The target is 4-hydroxybenzoate synthetase from Legionella spiritensis, and our binder is a helical miniprotein of 71 residues.

Target sequence: MFTSKHFYSPLITNPPTELLPWLTHKESLTEKLRQLAGEAKLQVLSQKKVMAGWWERYVLNVQEEWVIQRDILMQACQISCWYARTIIPEQVFEANRHFFDRLRSESLGALVFHEPEITRNQFKYYAIDKESLEFYWPKRHEAINDDETLWVRWSEFALNRRFSFYLAEILLPGLLKVAR

Starting binder: SDELLEELEELAKKMKGKDKKLLKKQAAKYRKYEKELEDDDDDDDDDEIEDDFKELKIDVKLAIKALKQLV

Predicted complex (target, then binder):
């Protein structure tokens, strides 16, 4: 419900049957990849403080002027499997710097399943295409045809039931090539 | 095409503070991309600029929808 397509008109599509176990997986996506493809290699693309844009303010309902934006690519067998963007409101990051400093070398998906203070308050999946803002995030790093429909896993997490932060995992066409 | 830019600039005149600043920055970017693509240069940089412009247009549409719905 809380995506950029919410403001344009929802897409009414069914995910491919083979992708559904990935979209609905409630445990570590990284461990699932490691088990099915034999490896999972994290590439941190960037982590930077940026001014909250319209997506953060109105889709995520972030009230703070600044957010930490972390972008990663998860790969197996030299094939990109998903792109992930983490949005952490600035005050959330500063109040919990000890936890977030571990993201330098680890995926958020891996960290949250070993932290008892973390809860997942929302979890949903949805389709995006060339009319969706999120579609262009991975296109800077991957060759993606404009005709593609991609699927996103979206999560709101809370640290200590108080400090919310957000994860979007955009599943890429290569995922099913290395992990069925 | 120019209708989206006109609506963006109209909205920027109505807004205040950080919303106005961000909308003005987007309008400047919009005009920059229009000019860059107008030069009719058929190289790889045009493809990257086209994707950046598409993303900006979607972001602008989001801004307009969000701000008009909240008003």
């Amino acid at each position: 419900m809380f995506t950029s397509k919410h403001f344009y008109s929802p897409l009414i599509t069914n995910p491919p049957t083979e992708l559904l176990p990935w979209l609905t997986h409630k445990e570590s996506l990284t461990e699932k990849l490691r088990q099915l493809a034999g490896e999972a290699k994290l590439q941190v693309l960037s982590q930077k403080k940026v001014m909250a844009g319209w997506w953060e303010r109105y889709v995520l309902n972030v009230q703070e002027e600044w957010v930490i934006q972390r972008d990663i690519l998860m790969q197996a067998c030299q094939i990109s499997c998903w792109y992930a963007r983490t949005i952490i409101p600035e005050q959330v990051f500063e109040a919990n710097r000890h936890f977030f400093d571990r993201l330098r070398s680890e995926s958020l998906g891996a960290l949250v399943f070993h932290e008892p203070e973390i809860t997942r308050n929302q979890f949903k999946y949805y389709a995006i295409d060339k009319e969706s803002l999120e579609f262009y995030w991975p296109k800077r790093h991957e060759a993606i045809n404009d005709d593609e429909t991609l699927w996103v896993r979206w999560s709101e997490f809370a640290l200590n039931r108080r400090f919310s932060f957000y994860l979007a995992e955009i599943l890429l066409p290569g995922l099913l090539k290395v992990a069925r | 095409s120019d209708e989206l830019l006109e609506e963006l600039e109209e909205l920027a005149k109505k807004m205040k503070g950080k919303d106005k600043k961000l909308l003005k920055k987007q309008a400047a970017k919009y005009r920059k991309y229009e000019k860059e693509l107008e030069d009719d240069d058929d190289d790889d940089d045009d493809d990257e600029i086209e994707d950046d412009f598409k993303e900006l247009k979607i972001d602008v549409k989001l801004a307009i929808k969000a701000l008009k719905q909240l008003v």

The site includes a helical stretch of the target carrying W54, W55, R57 and Y58, with F7 on a nearby loop. A second patch holds E131, L133, Y136 and R140. The binder presents its second and third helices to this surface.

All the structures and binding changes here are a computational model's predictions, not observations. Each variant makes swaps in the running best, initially the starting design. Swapped residues always belong to the binder, and the partners they touch belong to the target.

## Variant 1

We begin with L62D/A63L/L70A. L62 rests against target F7, W54 and W55, A63 touches W54, and L70 grazes Y58. The combination is predicted to be unfavorable for binding. D62 retains only W54, and although L63 touches that ring too, binder residues 19, 22 and 23 lose it. Putting a charge among aromatic rings may be part of the cost.

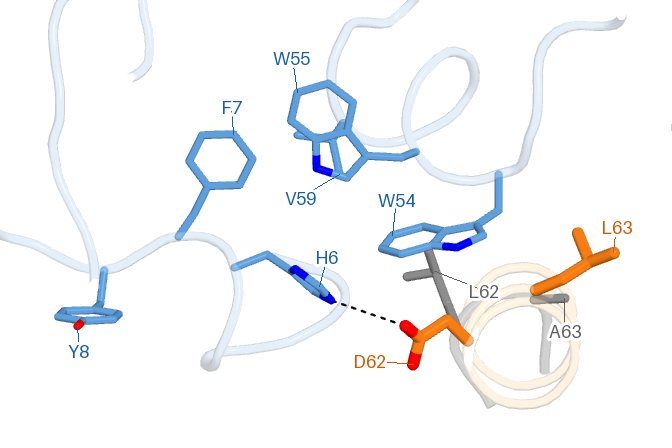
L62D and A63L near target F7, W54 and W55, with old side chains gray, new ones orange and target residues blue. Each close-up shows one of several predicted models, with close polar atoms joined by dashes; the discussion ignores those that don't recur across predictions.

## Variant 2

Next comes E10A/D19H/L62M. E10 has no lasting partner, D19 touches target W54 and forms a salt bridge with R57, and L62 sits among the aromatics. This variant shows greatly reduced binding in the model. The binder shifts, H19 hydrogen-bonds to target Y58, and M62 keeps only W54. The lost packing and salt bridge may outweigh the new bond.

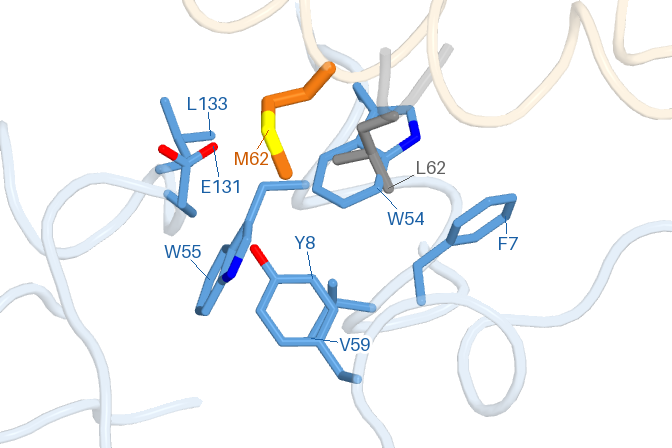
L62M beside target F7, W54, W55 and L133.

## Variant 3

In M15L/K54Q/L62N, position 62 changes along with M15, which has no steady contact, and K54, which lies on target Y136 and pairs with D146. Relative to the running best, the predicted association hardly changes. In a shifted pose, Q54 keeps Y136, while N62 touches F7 and hydrogen-bonds to the target's E131 backbone. That bond may offset lost contacts.

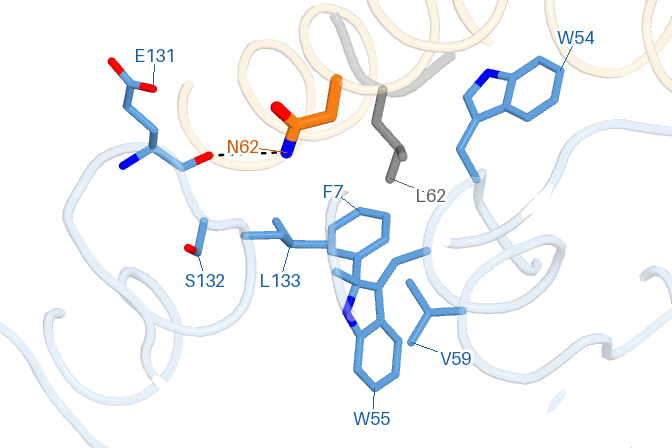
L62N with target F7, W54 and E131.

## Variant 4

Now take L22Y/Q26V/D51Q. L22 leans on target W54, Q26 hydrogen-bonds to it, and D51 pairs with K139. Honestly, this mutant looks like a big step backward in the prediction. The pose moves, and Y22 spreads over target M51, G53, W54 and R57. But V26 touches nothing consistently, and Q51 trades its salt bridge for packing on R140. Broader contact at one position apparently cannot cover the losses.

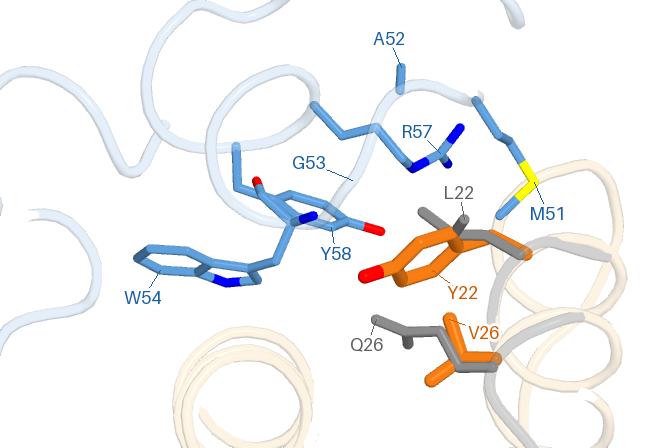
L22Y and Q26V near target M51, W54 and R57, with the old binder overlaid on the new pose.

## Variant 5

D51Y/I58K/L70V replaces the partner of target K139, the isoleucine nestled against E131, S132, L133 and Y136, and the leucine brushing Y58. After these swaps, the binder is expected to bind more loosely. Y51 still touches K139 without the charge pairing, V70 makes no steady contact, and K58 gains a salt bridge to E131. Lysine may pay a price for sitting beside nonpolar L133.

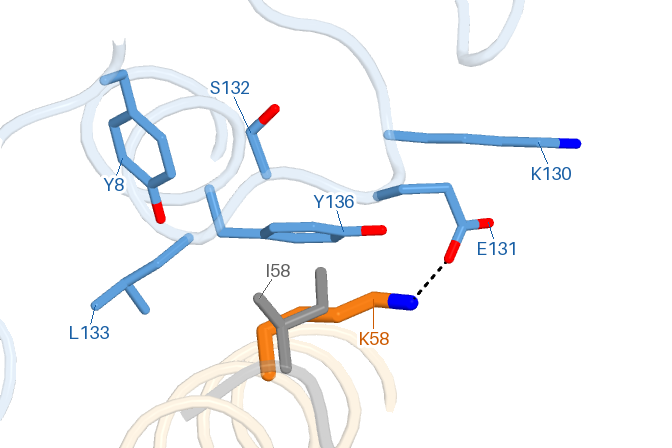
I58K among target E131, L133 and Y136.

## Variant 6

In K54V/K61L/L62V, K54 starts on target Y136 and D146, K61 has no regular partner, and L62 meets F7, W54 and W55. The set is predicted to be strongly unfavorable. V54 loses the salt bridge, L61 adds nothing, and V62 touches F7 and Y8 but neither tryptophan. Valine is short and favors helices less than leucine, and both traits could matter.

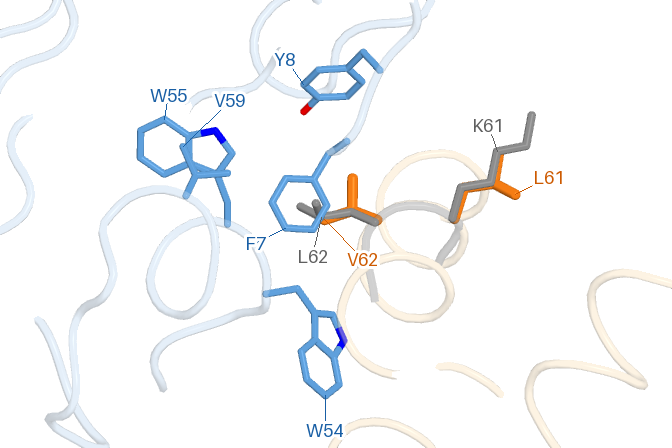
L62V and K61L near target F7, Y8, W54 and W55.

## Variant 7

L22F/A63D/A66Q changes two residues touching target W54, plus A66, which touches Y58. The variant shows reduced computed binding. D63 pairs with R57 and Q66 reaches W54 and Y58, but F22 only skims R57. Binder D19, L23 and Q26 all lose W54, so the larger side chains on the third helix may be displacing the second.

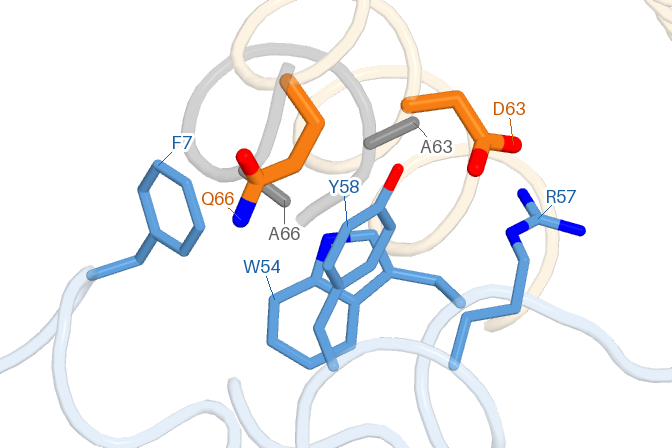
A66Q and A63D beside target W54, R57 and Y58.

## Variant 8

L22F/I58L/D59S again replaces the leucine on target W54, together with I58 on the E131 to Y136 patch and D59 on L133. Relative to the running best, this weakens the predicted association. The binder repositions, with F22 covering target G53, W54, R57 and Y58. S59 keeps L133, but L58 gives up E131 and S132. Those losses, with fewer second-helix contacts to W54, may cancel the phenylalanine's contribution.

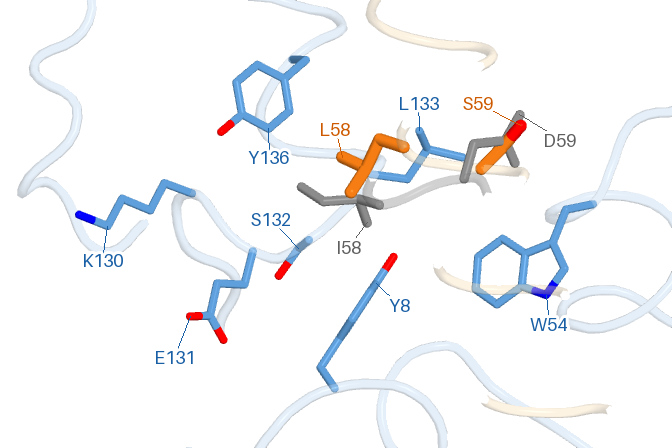
I58L and D59S near target E131, L133 and Y136.

## Variant 9

With D51A/K61R/L62M, we swap the aspartate paired with target K139, an uninvolved lysine, and the leucine among the aromatics. The modelled mutant looks like a major step backward. A51 makes a backbone hydrogen bond to R140, R61 stays uninvolved, and M62 touches F7 and L133 but neither tryptophan. Losing that packing and the salt bridges to target K139 and D146 is a plausible cause.

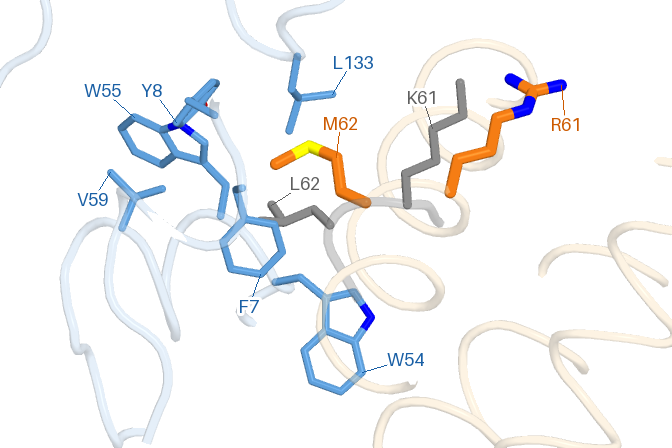
L62M and K61R near target F7, W54 and L133.

## Variant 10

Consider Q26I/A63F/Q69I. Q26 hydrogen-bonds to target W54, A63 packs against it, and Q69 has no steady partner. After these swaps, the model expects much looser binding. F63 contacts W54 and Y58, I26 loses its hold, and I69 just brushes H6 and F7. Binder residues 19, 22 and 23 lose W54, as with L63, suggesting that bulk at 63 crowds them out.

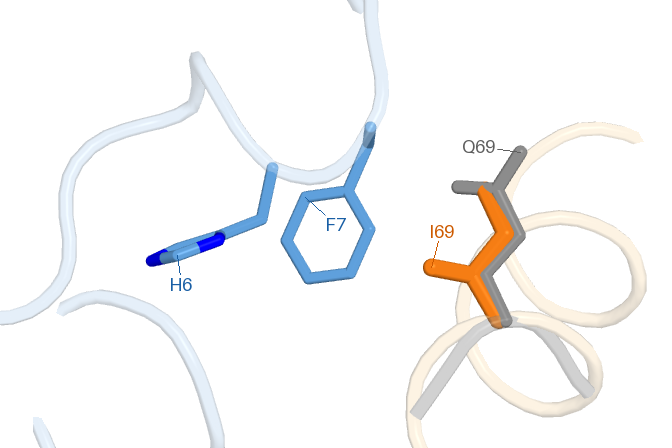
Q69I near target H6 and F7, with the old binder overlaid on the new pose.

## Variant 11

In E55M/L62V/K65I, E55 initially touches target L133 and Y136 and pairs with R140, while L62 and K65 share F7. The combination is computed to be very unfavorable. M55 keeps only Y136, and both V62 and I65 move to target F2. The likely cost is leaving the aromatic cluster while also weakening contact with the second patch.

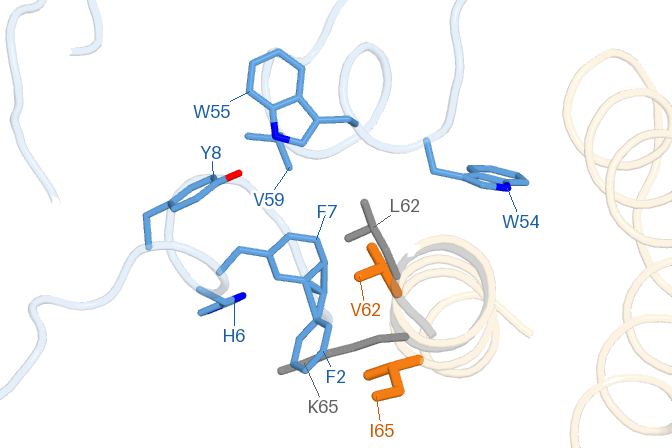
L62V and K65I near target F2, F7, W54 and W55.

## Variant 12

L22K/E55F/L67F replaces two leucines on target W54 and the glutamate paired with R140. This variant shows essentially unchanged predicted binding. K22 still touches W54, F55 lies against Y136, K139 and R140, and F67 meets F7, W54 and Y58. Added aromatic packing may compensate for the missing salt bridge.

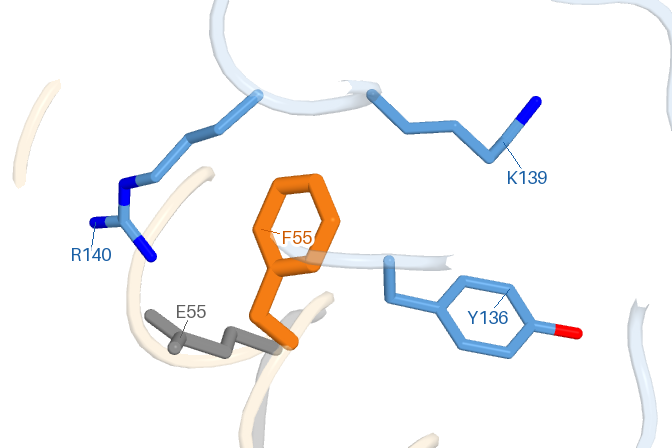
E55F against target Y136, K139 and R140, with the old binder overlaid on the new pose.

## Variant 13

Next is K18Y/D51N/I58P. K18 hovers near target R57, Q63 and E65, D51 pairs with K139, and I58 sits on the second patch. Relative to the running best, the modelled association weakens. Y18 gains packing and hydrogen bonds to the backbone of target A52 and E65, while N51 disengages. P58 keeps the isoleucine's partners, but proline lacks a backbone NH and may strain the helix.

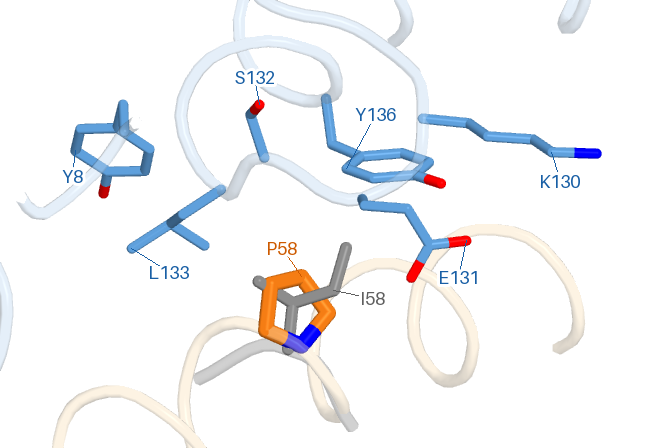
I58P beside target E131, S132, L133 and Y136.

## Variant 14

In D19H/L22F/A66T, D19 starts on target W54 and R57, L22 on W54, and A66 on Y58. Honestly, this mutant looks like an improvement in the prediction, and it becomes the running best.

The pose shifts. H19 packs against and hydrogen-bonds to target Y58, F22 covers G53, W54, R57 and Y58, and T66 touches F2 and hydrogen-bonds to W54. Binder K25 also pairs with target E65. D19H and L22F each appeared in variants that fared worse, so context seems to matter. Perhaps T66 makes up for the bond to W54 that Q26 loses, but no variant isolates it.

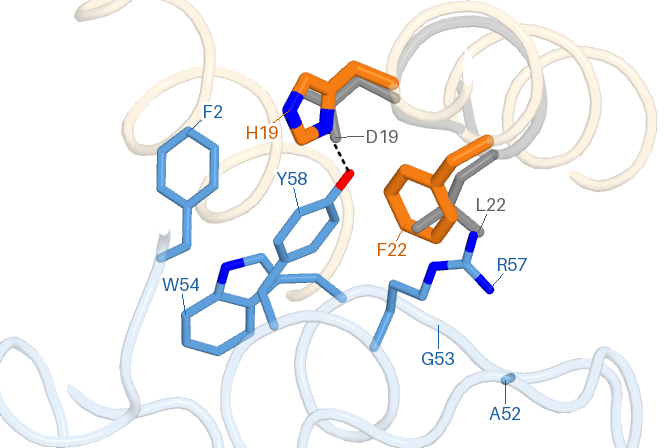
L22F and D19H near target W54, R57 and Y58, with the old binder overlaid on the new pose.

## Variant 15

On this new background we try K25R/E55S/T66V. K25 touches target M51 and pairs with E65, E55 now pairs with both R85 and R140, and T66 bonds to W54. After these swaps, predicted binding is far looser. The model cannot place the binder reliably, so there are no new contacts to interpret. Chemically, serine lacks the charge for those salt bridges, and valine lacks threonine's hydroxyl.

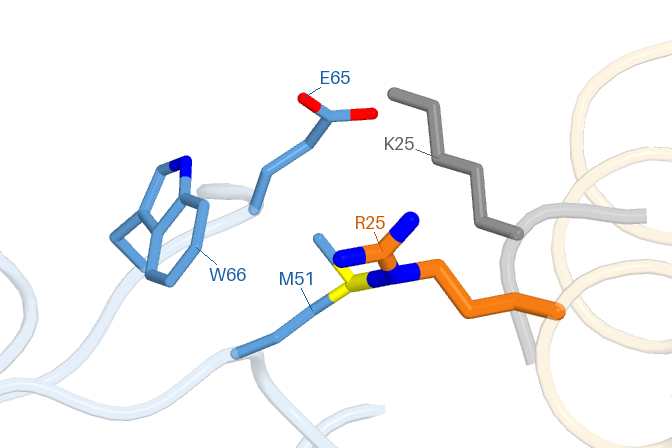
K25R with target M51, E65 and W66.

## Variant 16

H19L/E55H/L62V changes the histidine bonded to target Y58, the glutamate between the arginines, and the leucine now touching W54 and L133. The set is predicted to be highly unfavorable. Again the binder's placement is uncertain. Removing the hydrogen-bonding ring at 19 and the negative charge at 55 could cost two anchors at once.

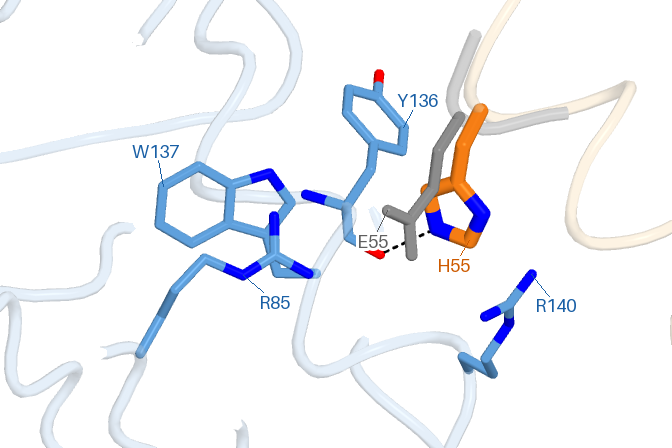
E55H near target R85, Y136, W137 and R140.

## Variant 17

In K18A/Q26V/L62F, K18 only grazes target R57, Q26 grazes M51 through W54, and L62 touches W54 and L133. The variant shows about the same computed binding, so the running best stays. A18 and V26 make little or no contact, while F62 spreads across target Y8, W54, E131, S132, L133 and Y136. The contacts do not explain why that brings no gain.

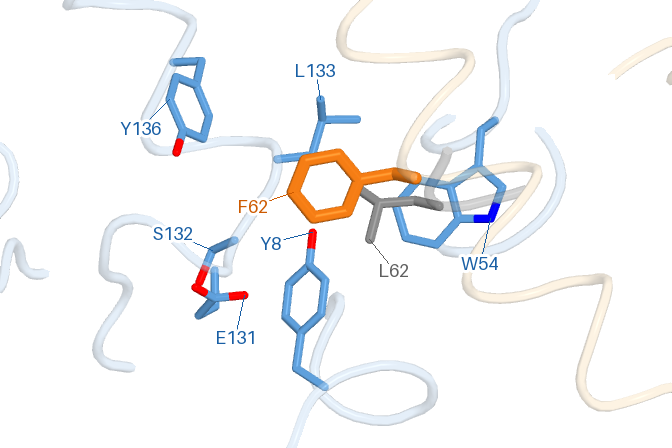
L62F among target Y8, W54, L133 and Y136.

## Variant 18

D51G/I58L/L62Q replaces residues touching target R140, L133 and Y136, and W54 and L133, respectively. Relative to the running best, it strengthens the predicted association, and we carry it forward.

The backbone of G51 hydrogen-bonds to Y136, and L58 packs on that ring, joined by binder K54 and E55. Q62 keeps W54 while bonding to the E131 backbone, as N62 did. An uncharged amide may suit this border between an aromatic ring and exposed backbone, though the three swaps share the credit.

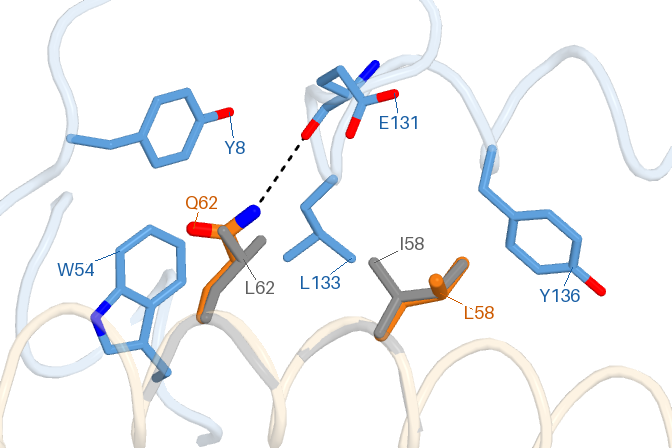
L62Q and I58L near target W54, E131 and Y136.

## What the target wants

The overall best is variant 18, carrying D19H/L22F/D51G/I58L/L62Q/A66T. It is predicted to bind far better than the start, with a confidently modelled interface.

Final binder: SDELLEELEELAKKMKGKHKKFLKKQAAKYRKYEKELEDDDDDDDDDEIEGDFKELKLDVKQAIKTLKQLV

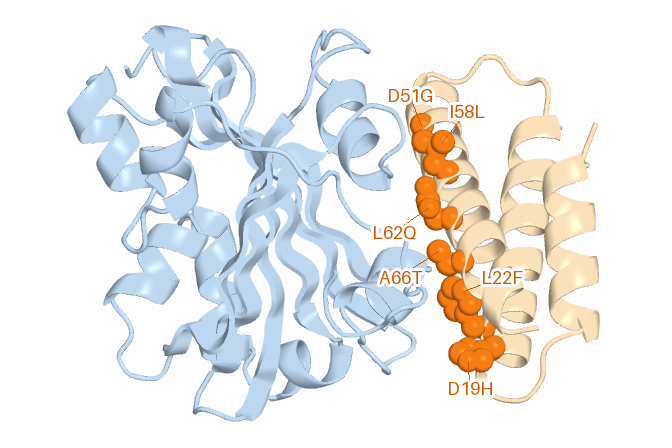
The final complex, with the target pale blue, the binder pale orange and side chains that differ from the start as orange spheres.

The predictions favor surrounding target W54 and Y58 with packing and hydrogen bonds. On the binder, that means histidine at 19, phenylalanine at 22 and threonine at 66, which succeed as a set, with a small alanine at 63. Glutamine at 62 links W54 to the E131 backbone.

Around target Y136, they favor an aliphatic side chain at 58, with leucine accompanied by glycine at 51. Complementary charges complete the interface: binder E55 with target R85 and R140, binder D52 with target K48 and R140, and binder K25 with target E65.

They discourage larger residues at 63, valine or methionine at 62, and lysine or proline at 58. Removing the charge at 55 is tolerated only in a variant that adds aromatic packing. All these preferences come from combined swaps, so judge each new contact alongside what its neighbors give up.